Target, the catalytic domain-containing protein of the alcohol dehydrogenase family from Trebonia sp. (possibly one domain of it): MRAVVHDGRPWSLRVADDWPEPSAGSGQVVVRVLGVGICGSDLALLSGARRAPGYPWVPGHEAFGEVVATGDGVSRDRAGQRVVIEPNYPCLRCPACRSDRTSMCPDRVIVGFTAPGTLAARVAVPAAFAWPVPG

Starting design, a 90-residue minibinder: HEESYSSPDLEEVKARASDFLSPEILNLVELQFELFTEPGAKVRYSVRIIEEGEVVTKIFDPLNLETGQIVEVTVIVDRGEIEIHLLLRN

In silico complex, binder last:
């Protein structure tokens, strides 16, 4: 798929045509990206003021799109839904999350900063954090 | 109103936006256009720059939408904070 990738040098960006396609894992959906939001924190990463977890890196924090695949445990009725991707969400796997204290999650997923960003043709996210929107 | 008879190409969009945006932000906008532009696709480019709640530039030709998609990028500048929003629409 196409994605915008950052190689870690300040403002070094390119479109990659052969970026790996995401697959919908258990409890996940794949979203075809129809809109992207980039904020000051993304710009700090691109300028070199903040480092990504690894390089090359796909930036992009917020997204809107359409569900095109559903993983195990996700209703097939989610396919075709217009969704907004939650840009910052609890990991759902740590002790705090397992005890229903998700606000205390030390391992929050932050799209574009701890997990691959939204400047790509498609992104995979937990179905719970792809919020259906009208229209 | 001079845009009612033709749409700007990507180079024209970049040239008109360069008075408002740094070269780094312009490159990011260009890469977003490239990301969503299929080879041989009929795509119209739109850039809207909003500074302190005021539209300071708009590069858009909605009257010439015969076929294809619009890739619209909105750059919002508010008290030195920059947000960039891309939307695909038809």
């Amino acid at each position: 798929m196409r994605a915008v990738v950052h190689d870690g040098r300040p403002w070094s960006l390119r479109v990659a045509d052969d970026w790996p396609e995401p697959s919908a894992g258990s409890g996940q959906v794949v979203v075809r990206v129809l809109g992207v939001g980039i904020c000051g924190s993304d710009l700090a990463l691109l300028s070199g003021a903040r480092r990504a977890p690894g390089y090359p890196w796909v930036p992009g924090h917020e997204a809107f799109g359409e569900v095109v695949a559903t993983g195990d445990g996700v209703s097939r009725d989610r396919a075709g839904q217009r969704v907004v991707i939650e840009p910052n969400y609890p990991c759902l796997r740590c002790p705090a999350c397992r005890s229903d204290r998700t606000s205390m999650c030390p391992d929050r997923v932050i799209v574009g900063f701890t997990a691959p960003g939204t400047l790509a043709a498609r992104v995979a996210v937990p179905a719970a954090f792809a919020w259906p929107v009208p229209g | 109103h001079e845009e009612s008879y033709s749409s700007p190409d990507l180079e024209e969009v970049k040239a008109r936006a360069s008075d408002f945006l740094s070269p780094e932000i312009l490159n990011l906008v260009e890469l977003q256009f490239e990301l969503f532009t299929e080879p041989g696709a009929k795509v119209r480019y739109s850039v809207r720059i909003i500074e302190e709640g005021e539209v300071v530039t708009k590069i858009f030709d909605p009257l010439n939408l015969e076929t294809g998609q619009i890739v619209e990028v909105t750059v919002i500048v508010d008290r030195g904070e920059i947000e960039i929003h891309l939307l695909l629409r038809n």

The site was largely hydrophobic. The binder's second helix lay across target residues including Val4, Trp11, Leu13, Val15 and Leu119, while its fifth strand formed backbone hydrogen bonds with the target's Leu34, Val36 and Ile38. In the helix and the following loop, binder Glu34 and Thr37 made backbone hydrogen bonds with target Arg2.

All structures and outcomes here were computed by structure prediction, and none was measured in an experiment. Each candidate carried mutations in the binder and was compared with the reference, the best design up to that point.

## Candidate 1: Ile84Trp

Ile84Trp gave a far poorer predicted binder. Ile84, in the fifth strand, had paired its backbone with target Ile38, but with tryptophan the binder could not be placed reliably. The large indole ring may have crowded the paired strands.

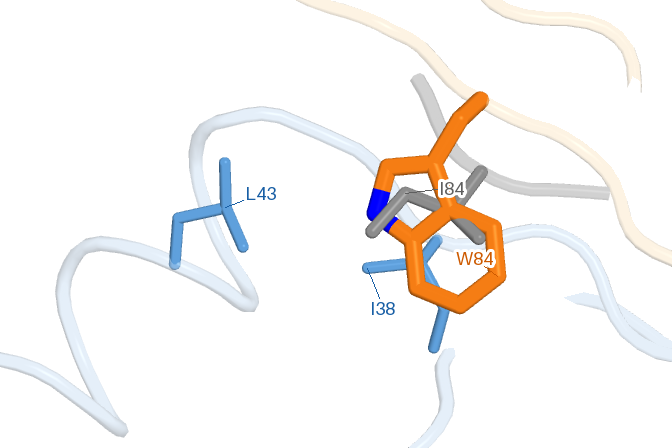
Ile84Trp near target Ile38 and Leu43, with the old side chain gray, the new one orange and target residues blue. Only one of the repeated predictions is pictured each time, with dashes for its possible hydrogen bonds; only those that persist from model to model count as bonds in the text.

## Candidate 2: Leu31Phe and Ile82Ser

With Leu31Phe and Ile82Ser, the candidate was a much poorer predicted binder. Leu31 in the helix had nestled against target Val4, Leu13, Arg14 and Val15, and Ile82 in the strand against target Leu43. The docking became uncertain. Either a rigid ring in a snug site or the loss of hydrophobic surface could have been responsible.

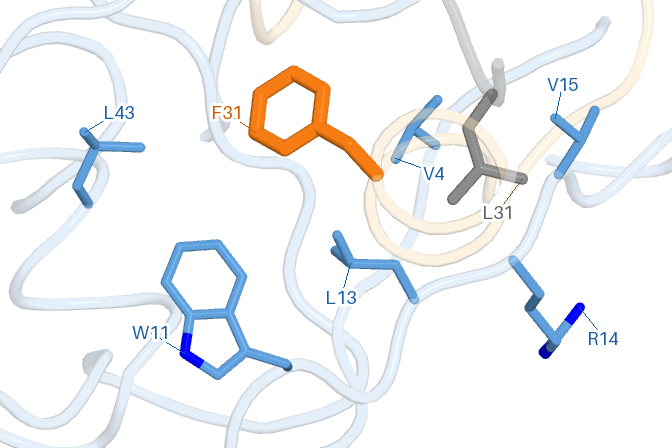
Leu31Phe near target Val4, Leu13, Arg14 and Val15, with the variant laid onto the earlier pose.

## Candidate 3: Glu34Lys and Phe36Gln

Glu34Lys with Phe36Gln also made a far poorer predicted binder, with no dependable placement. In the binder's helix, Glu34 had contacted target Arg2 and Val15, and Phe36 had covered target Val33 and Val36. Positive charge near an arginine and an amide against valines were both plausible liabilities.

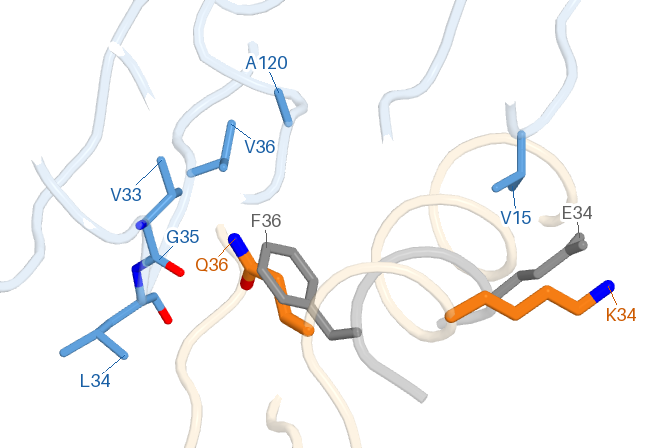
Phe36Gln and Glu34Lys with target Val15, Val33, Leu34 and Val36.

## Candidate 4: Arg44Phe

Arg44Phe produced a better predicted binder and became the reference. Neither side chain at this position in the second strand made lasting contact with the target, so the contacts did not explain the gain. An effect on the binder's own fold was possible.

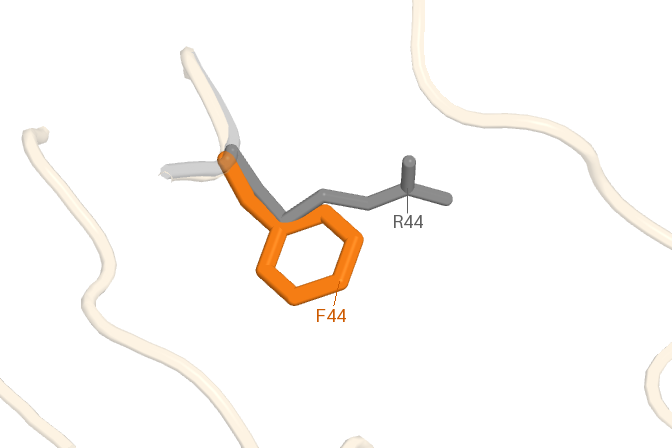
Arg44Phe, with no target residue close enough to be drawn.

## Candidate 5: Leu28Trp and Gln32Phe

Combining Leu28Trp and Gln32Phe yielded a much poorer predicted binder. These helix residues had rested on the target, Leu28 against Ile38 and Leu46, and Gln32 against Leu119. No trustworthy pose remained, perhaps because two aromatic rings one turn apart kept the helix from settling.

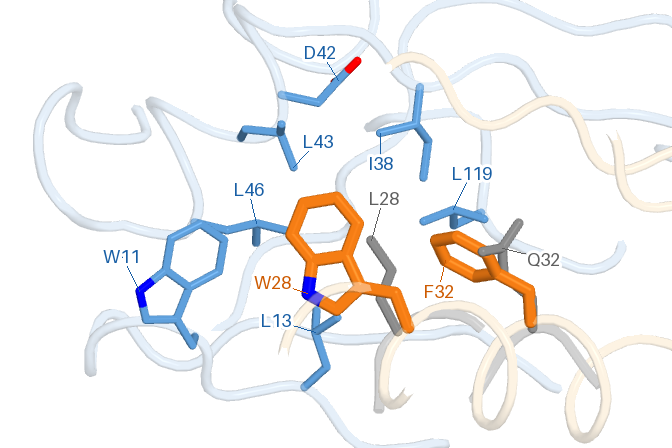
Leu28Trp and Gln32Phe with target Ile38, Leu46 and Leu119.

## Candidate 6: Gln32Met and Pro39His

The candidate carrying Gln32Met and Pro39His was a better predicted binder, and both mutations were carried forward. Met32 kept glutamine's contact with target Leu119 and also reached target Ile38, which binder Leu28 no longer touched. In the loop, His39 formed a hydrogen bond to target Arg2, where proline had made no regular contact. A flexible nonpolar chain and a new polar partner both suited their surroundings, but their contributions could not be separated.

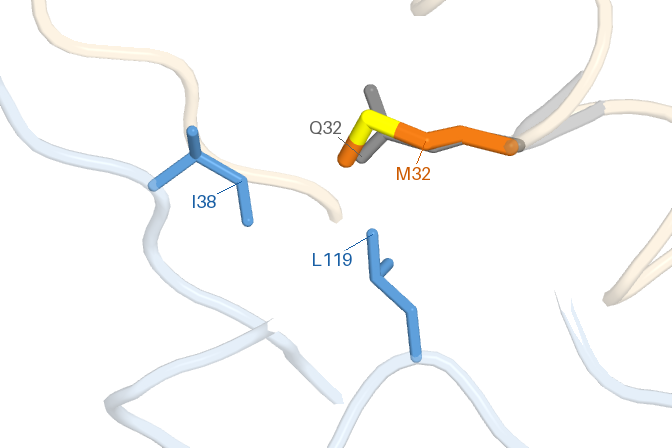
Gln32Met beside target Ile38 and Leu119.

## Candidate 7: Ile82Phe and Leu87His

Ile82Phe and Leu87His, both in the fifth strand, made a far poorer predicted binder. Position 82 exchanged its packing against target Leu43 for a backbone hydrogen bond with target Gly40. His87 still met target Phe64, though with a more polar side chain, and binder Leu31 lost target Arg14. The new bond apparently did not compensate for these changes.

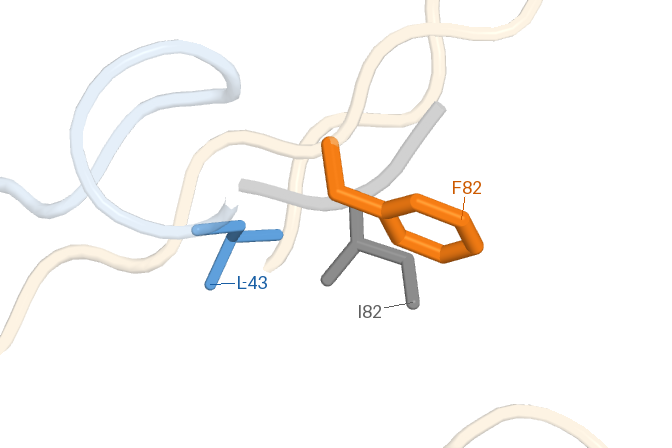
Ile82Phe beside target Leu43.

## Candidate 8: Glu24Ile

A far poorer predicted binder resulted from Glu24Ile. Glutamate had leaned against target Trp11, whereas the variant had no well-defined position on the target. Although isoleucine might seem a good partner for an aromatic ring, this helix position may have needed a polar tip facing solvent.

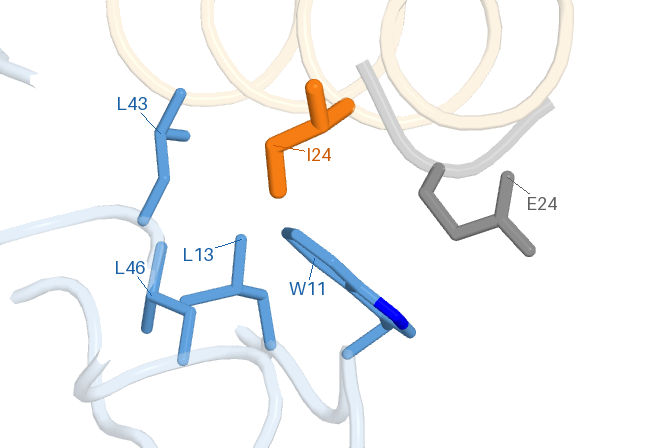
Glu24Ile near target Trp11, Leu13, Leu43 and Leu46.

## Candidate 9: Leu35Glu

Leu35Glu was a much poorer predicted binder. From the helix, leucine had reached target Arg2, Ala3, Val4, Leu119 and Ala120. Glutamate kept most of these neighbors, lost Leu119 and hydrogen-bonded to the backbone of target Ala121. That bond probably did not repay the cost of removing a charge from water.

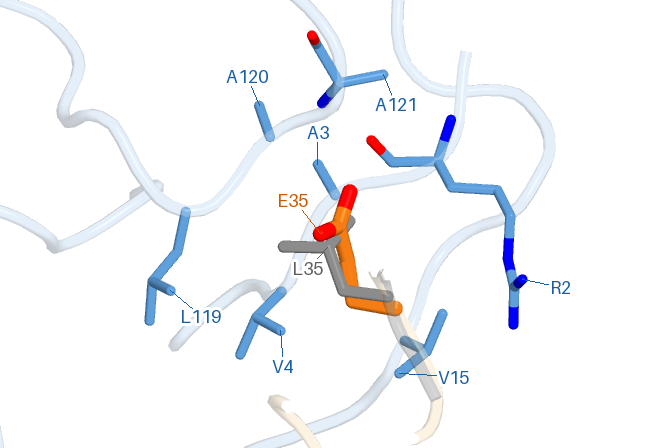
Leu35Glu among target Arg2, Ala3, Val4, Leu119, Ala120 and Ala121.

## Candidate 10: Pro62Leu

Pro62Leu gave a better predicted binder and was adopted as the reference. Position 62, in the third strand, had no persistent target contact before or after. Elsewhere, binder His39 gained packing against target Arg2, while binder Leu28 lost target Leu13 and Leu46. Replacing proline restores a backbone NH, which may have regularized the strand and helped indirectly.

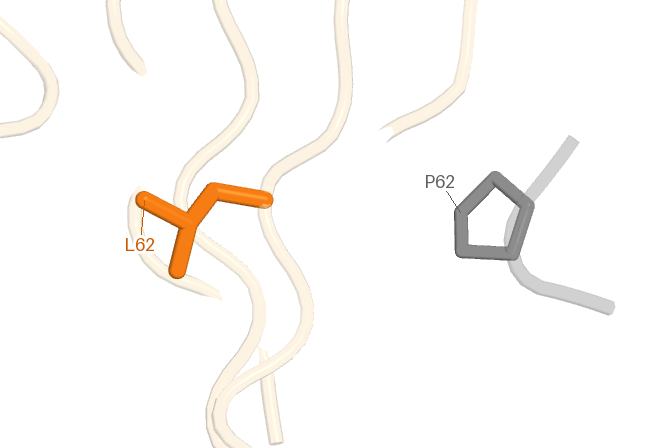
Pro62Leu, with the old binder laid onto the new pose and no target residue close enough to be drawn.

## Candidate 11: Leu86Thr

With Leu86Thr, the design became a far poorer predicted binder and could not be docked with confidence. Leu86 had paired its backbone with target Val36. Threonine generally suits strands, so the loss of leucine's hydrophobic bulk was a likelier cause than backbone preference.

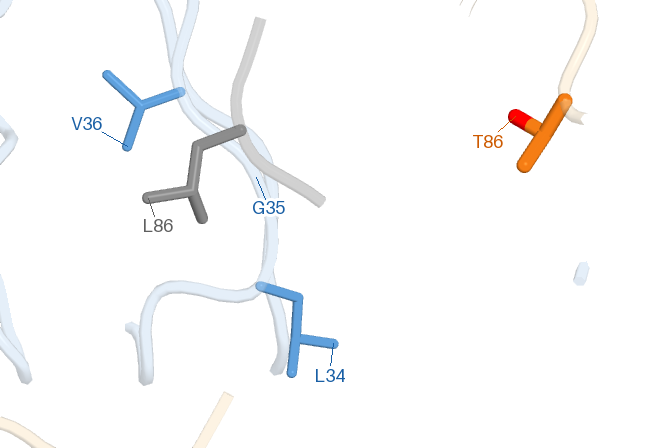
Leu86Thr near target Leu34, Gly35 and Val36, with the variant laid onto the earlier pose.

## Candidate 12: Glu24Leu and Leu88Val

Glu24Leu with Leu88Val was a poorer predicted binder. Leu24 still touched target Trp11, and Val88 retained both the backbone bond and the packing with target Leu34. Binder Leu86 even gained contact with target Val36. The contacts left the decline unexplained, although position 24 had again lost its polar group.

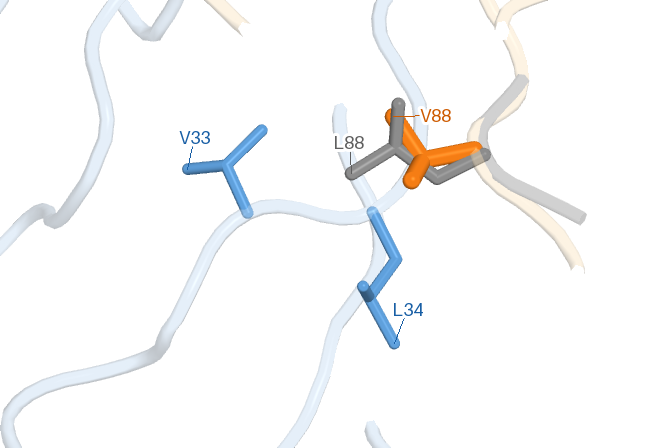
Leu88Val beside target Val33 and Leu34.

## Candidate 13: Ile25Gly

Ile25Gly left a much poorer predicted binder. Isoleucine had bridged target Trp11 and Leu43, and glycine held neither. Removing the side chain presumably uncovered this hydrophobic patch, and glycine's flexibility may also have loosened the helix.

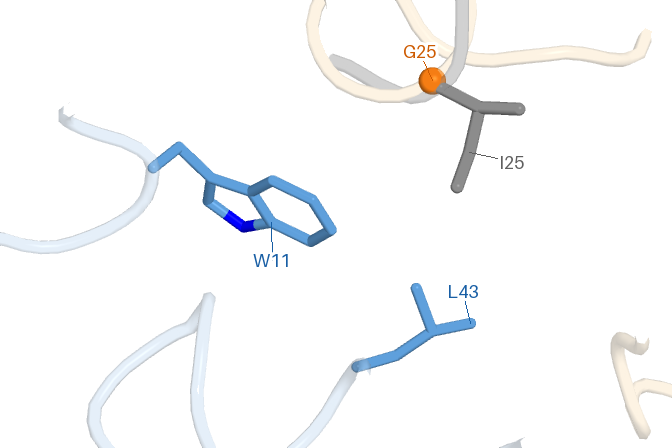
Ile25Gly near target Trp11 and Leu43.

## Candidate 14: Phe36Pro

The Phe36Pro candidate was a far poorer predicted binder, with an unresolved pose. Phenylalanine had lain against target Val33 in the reference. Proline removed that aromatic surface and, lacking a backbone NH, probably distorted the end of the helix.

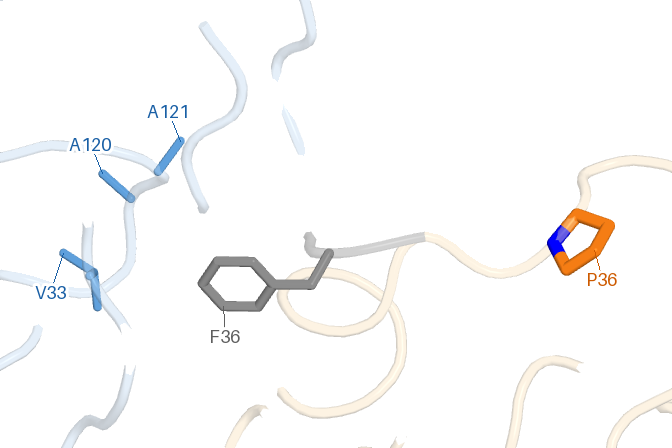
Phe36Pro near target Val33, Ala120 and Ala121, with the variant laid onto the earlier pose.

## Candidate 15: Thr37Gln and Leu86Tyr

Together, Thr37Gln and Leu86Tyr made a much poorer predicted binder. Both original residues had made backbone hydrogen bonds, Thr37 with target Arg2 and Leu86 with target Val36, and no reliable complex emerged without them. Tyrosine may have fitted poorly in leucine's place, but the loop mutation could also have contributed.

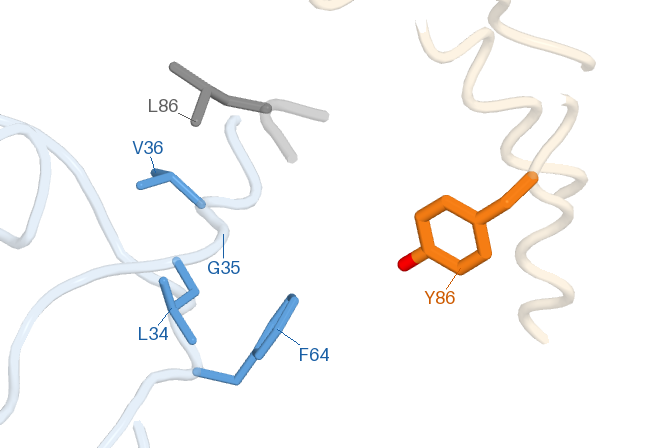
Leu86Tyr near target Leu34, Val36 and Phe64, with the variant laid onto the earlier pose.

## Candidate 16: Ile84Lys

Ile84Lys proved a far poorer predicted binder. The backbone pairing with target Ile38 gave way to glancing contact with target Ile38, Cys39 and Gly40. The pose shifted, with binder Leu31 losing target Arg14 and Val15, and binder His39 losing its bond to target Arg2. Together with the tryptophan result, this suggested that position 84 needed a compact nonpolar side chain.

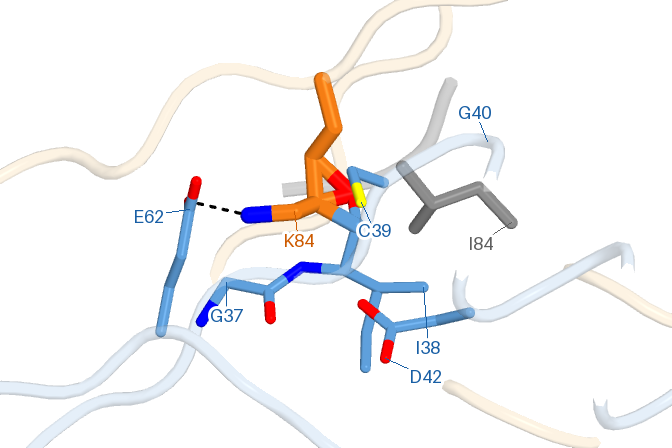
Ile84Lys near target Ile38, Cys39 and Gly40, with the old binder laid onto the new pose.

## Candidate 17: Leu35Arg

Leu35Arg gave a much poorer predicted binder. Arginine hydrogen-bonded to the backbone of target Arg2 and Ala120 and touched target Ala3, Val4 and Ala121, but gave up leucine's contact with target Leu119. Binder His39 also lost its bond to Arg2. The pocket seemed to resist long charged side chains of either sign.

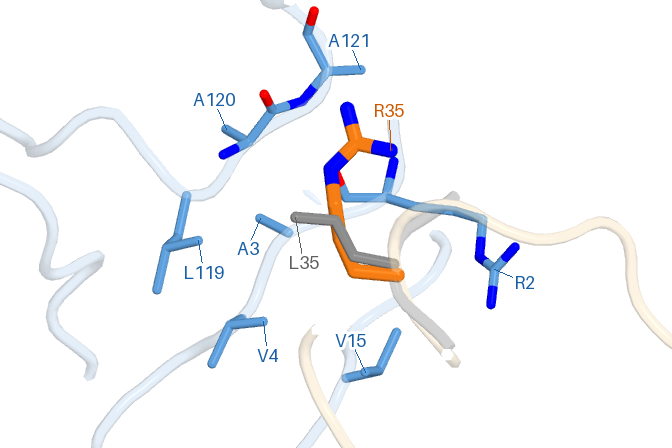
Leu35Arg among target Arg2, Ala3, Val4, Leu119, Ala120 and Ala121.

## Candidate 18: Leu35Ser

Leu35Ser was a comparable predicted binder, and the reference stayed unchanged. Serine gave up leucine's contacts and touched only target Val15. However, binder Phe36 gained target Leu119 and Ala120, and binder Leu28 regained target Leu13. Neighbors apparently compensated for a small neutral residue, so leucine itself was not essential.

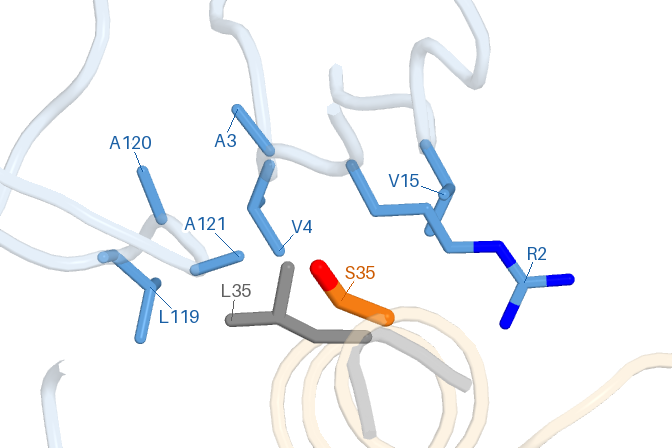
Leu35Ser near target Arg2, Val4, Val15, Leu119 and Ala120.

## Candidate 19: Glu83Pro

Glu83Pro resulted in a far poorer predicted binder. Glutamate had only grazed target Ile38, and proline lost even that. Binder Ile82 also lost target Leu43, and binder His39 no longer lay against target Arg2. Proline probably bent the fifth strand, disturbing contacts beyond its own position.

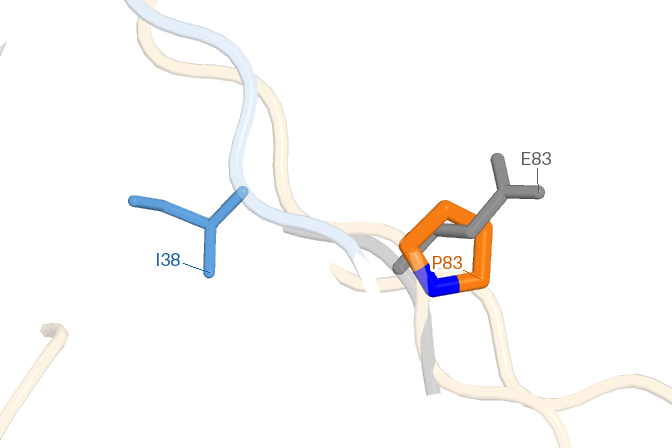
Glu83Pro beside target Ile38.

## The final design

The best design was candidate 10, carrying Gln32Met, Pro39His, Arg44Phe and Pro62Leu: HEESYSSPDLEEVKARASDFLSPEILNLVELMFELFTEHGAKVFYSVRIIEEGEVVTKIFDLLNLETGQIVEVTVIVDRGEIEIHLLLRN

It was a far better predicted binder than the starting design, with a confidently modelled interface. Met32 rested against target Leu119, and His39 hydrogen-bonded to target Arg2 and Asp17.

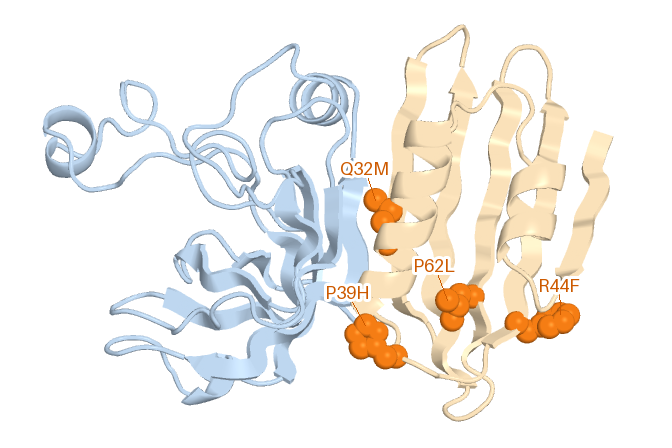
The final complex, with the target pale blue, the binder pale orange and side chains that differ from the start as orange spheres.

## What the target wanted

The predictions favored a binder strand that paired with target Ile38, Val36 and Leu34 through positions 84, 86 and 88. Medium-sized aliphatic side chains suited it, whereas tryptophan or lysine at 84, threonine at 86 and proline at 83 were all costly.

Along the binder's helix, they favored Ile25 against target Trp11 and Leu43, polar Glu24 beside Trp11, and Phe36 against target Val33. Position 35 accepted leucine or serine, but neither charged residue tried. Leu31, Met32 and Ile82 supplied further nonpolar contact, and Glu34, Thr37 and His39 engaged target Arg2, although these positions were only changed in pairs. Away from the interface, Phe44 and Leu62 each improved predicted binding.

Overall, the predictions argued against buried charges, added aromatic bulk at the interface, and proline or glycine in the contacting helix or strand, and an extra hydrogen bond did not by itself make a better design.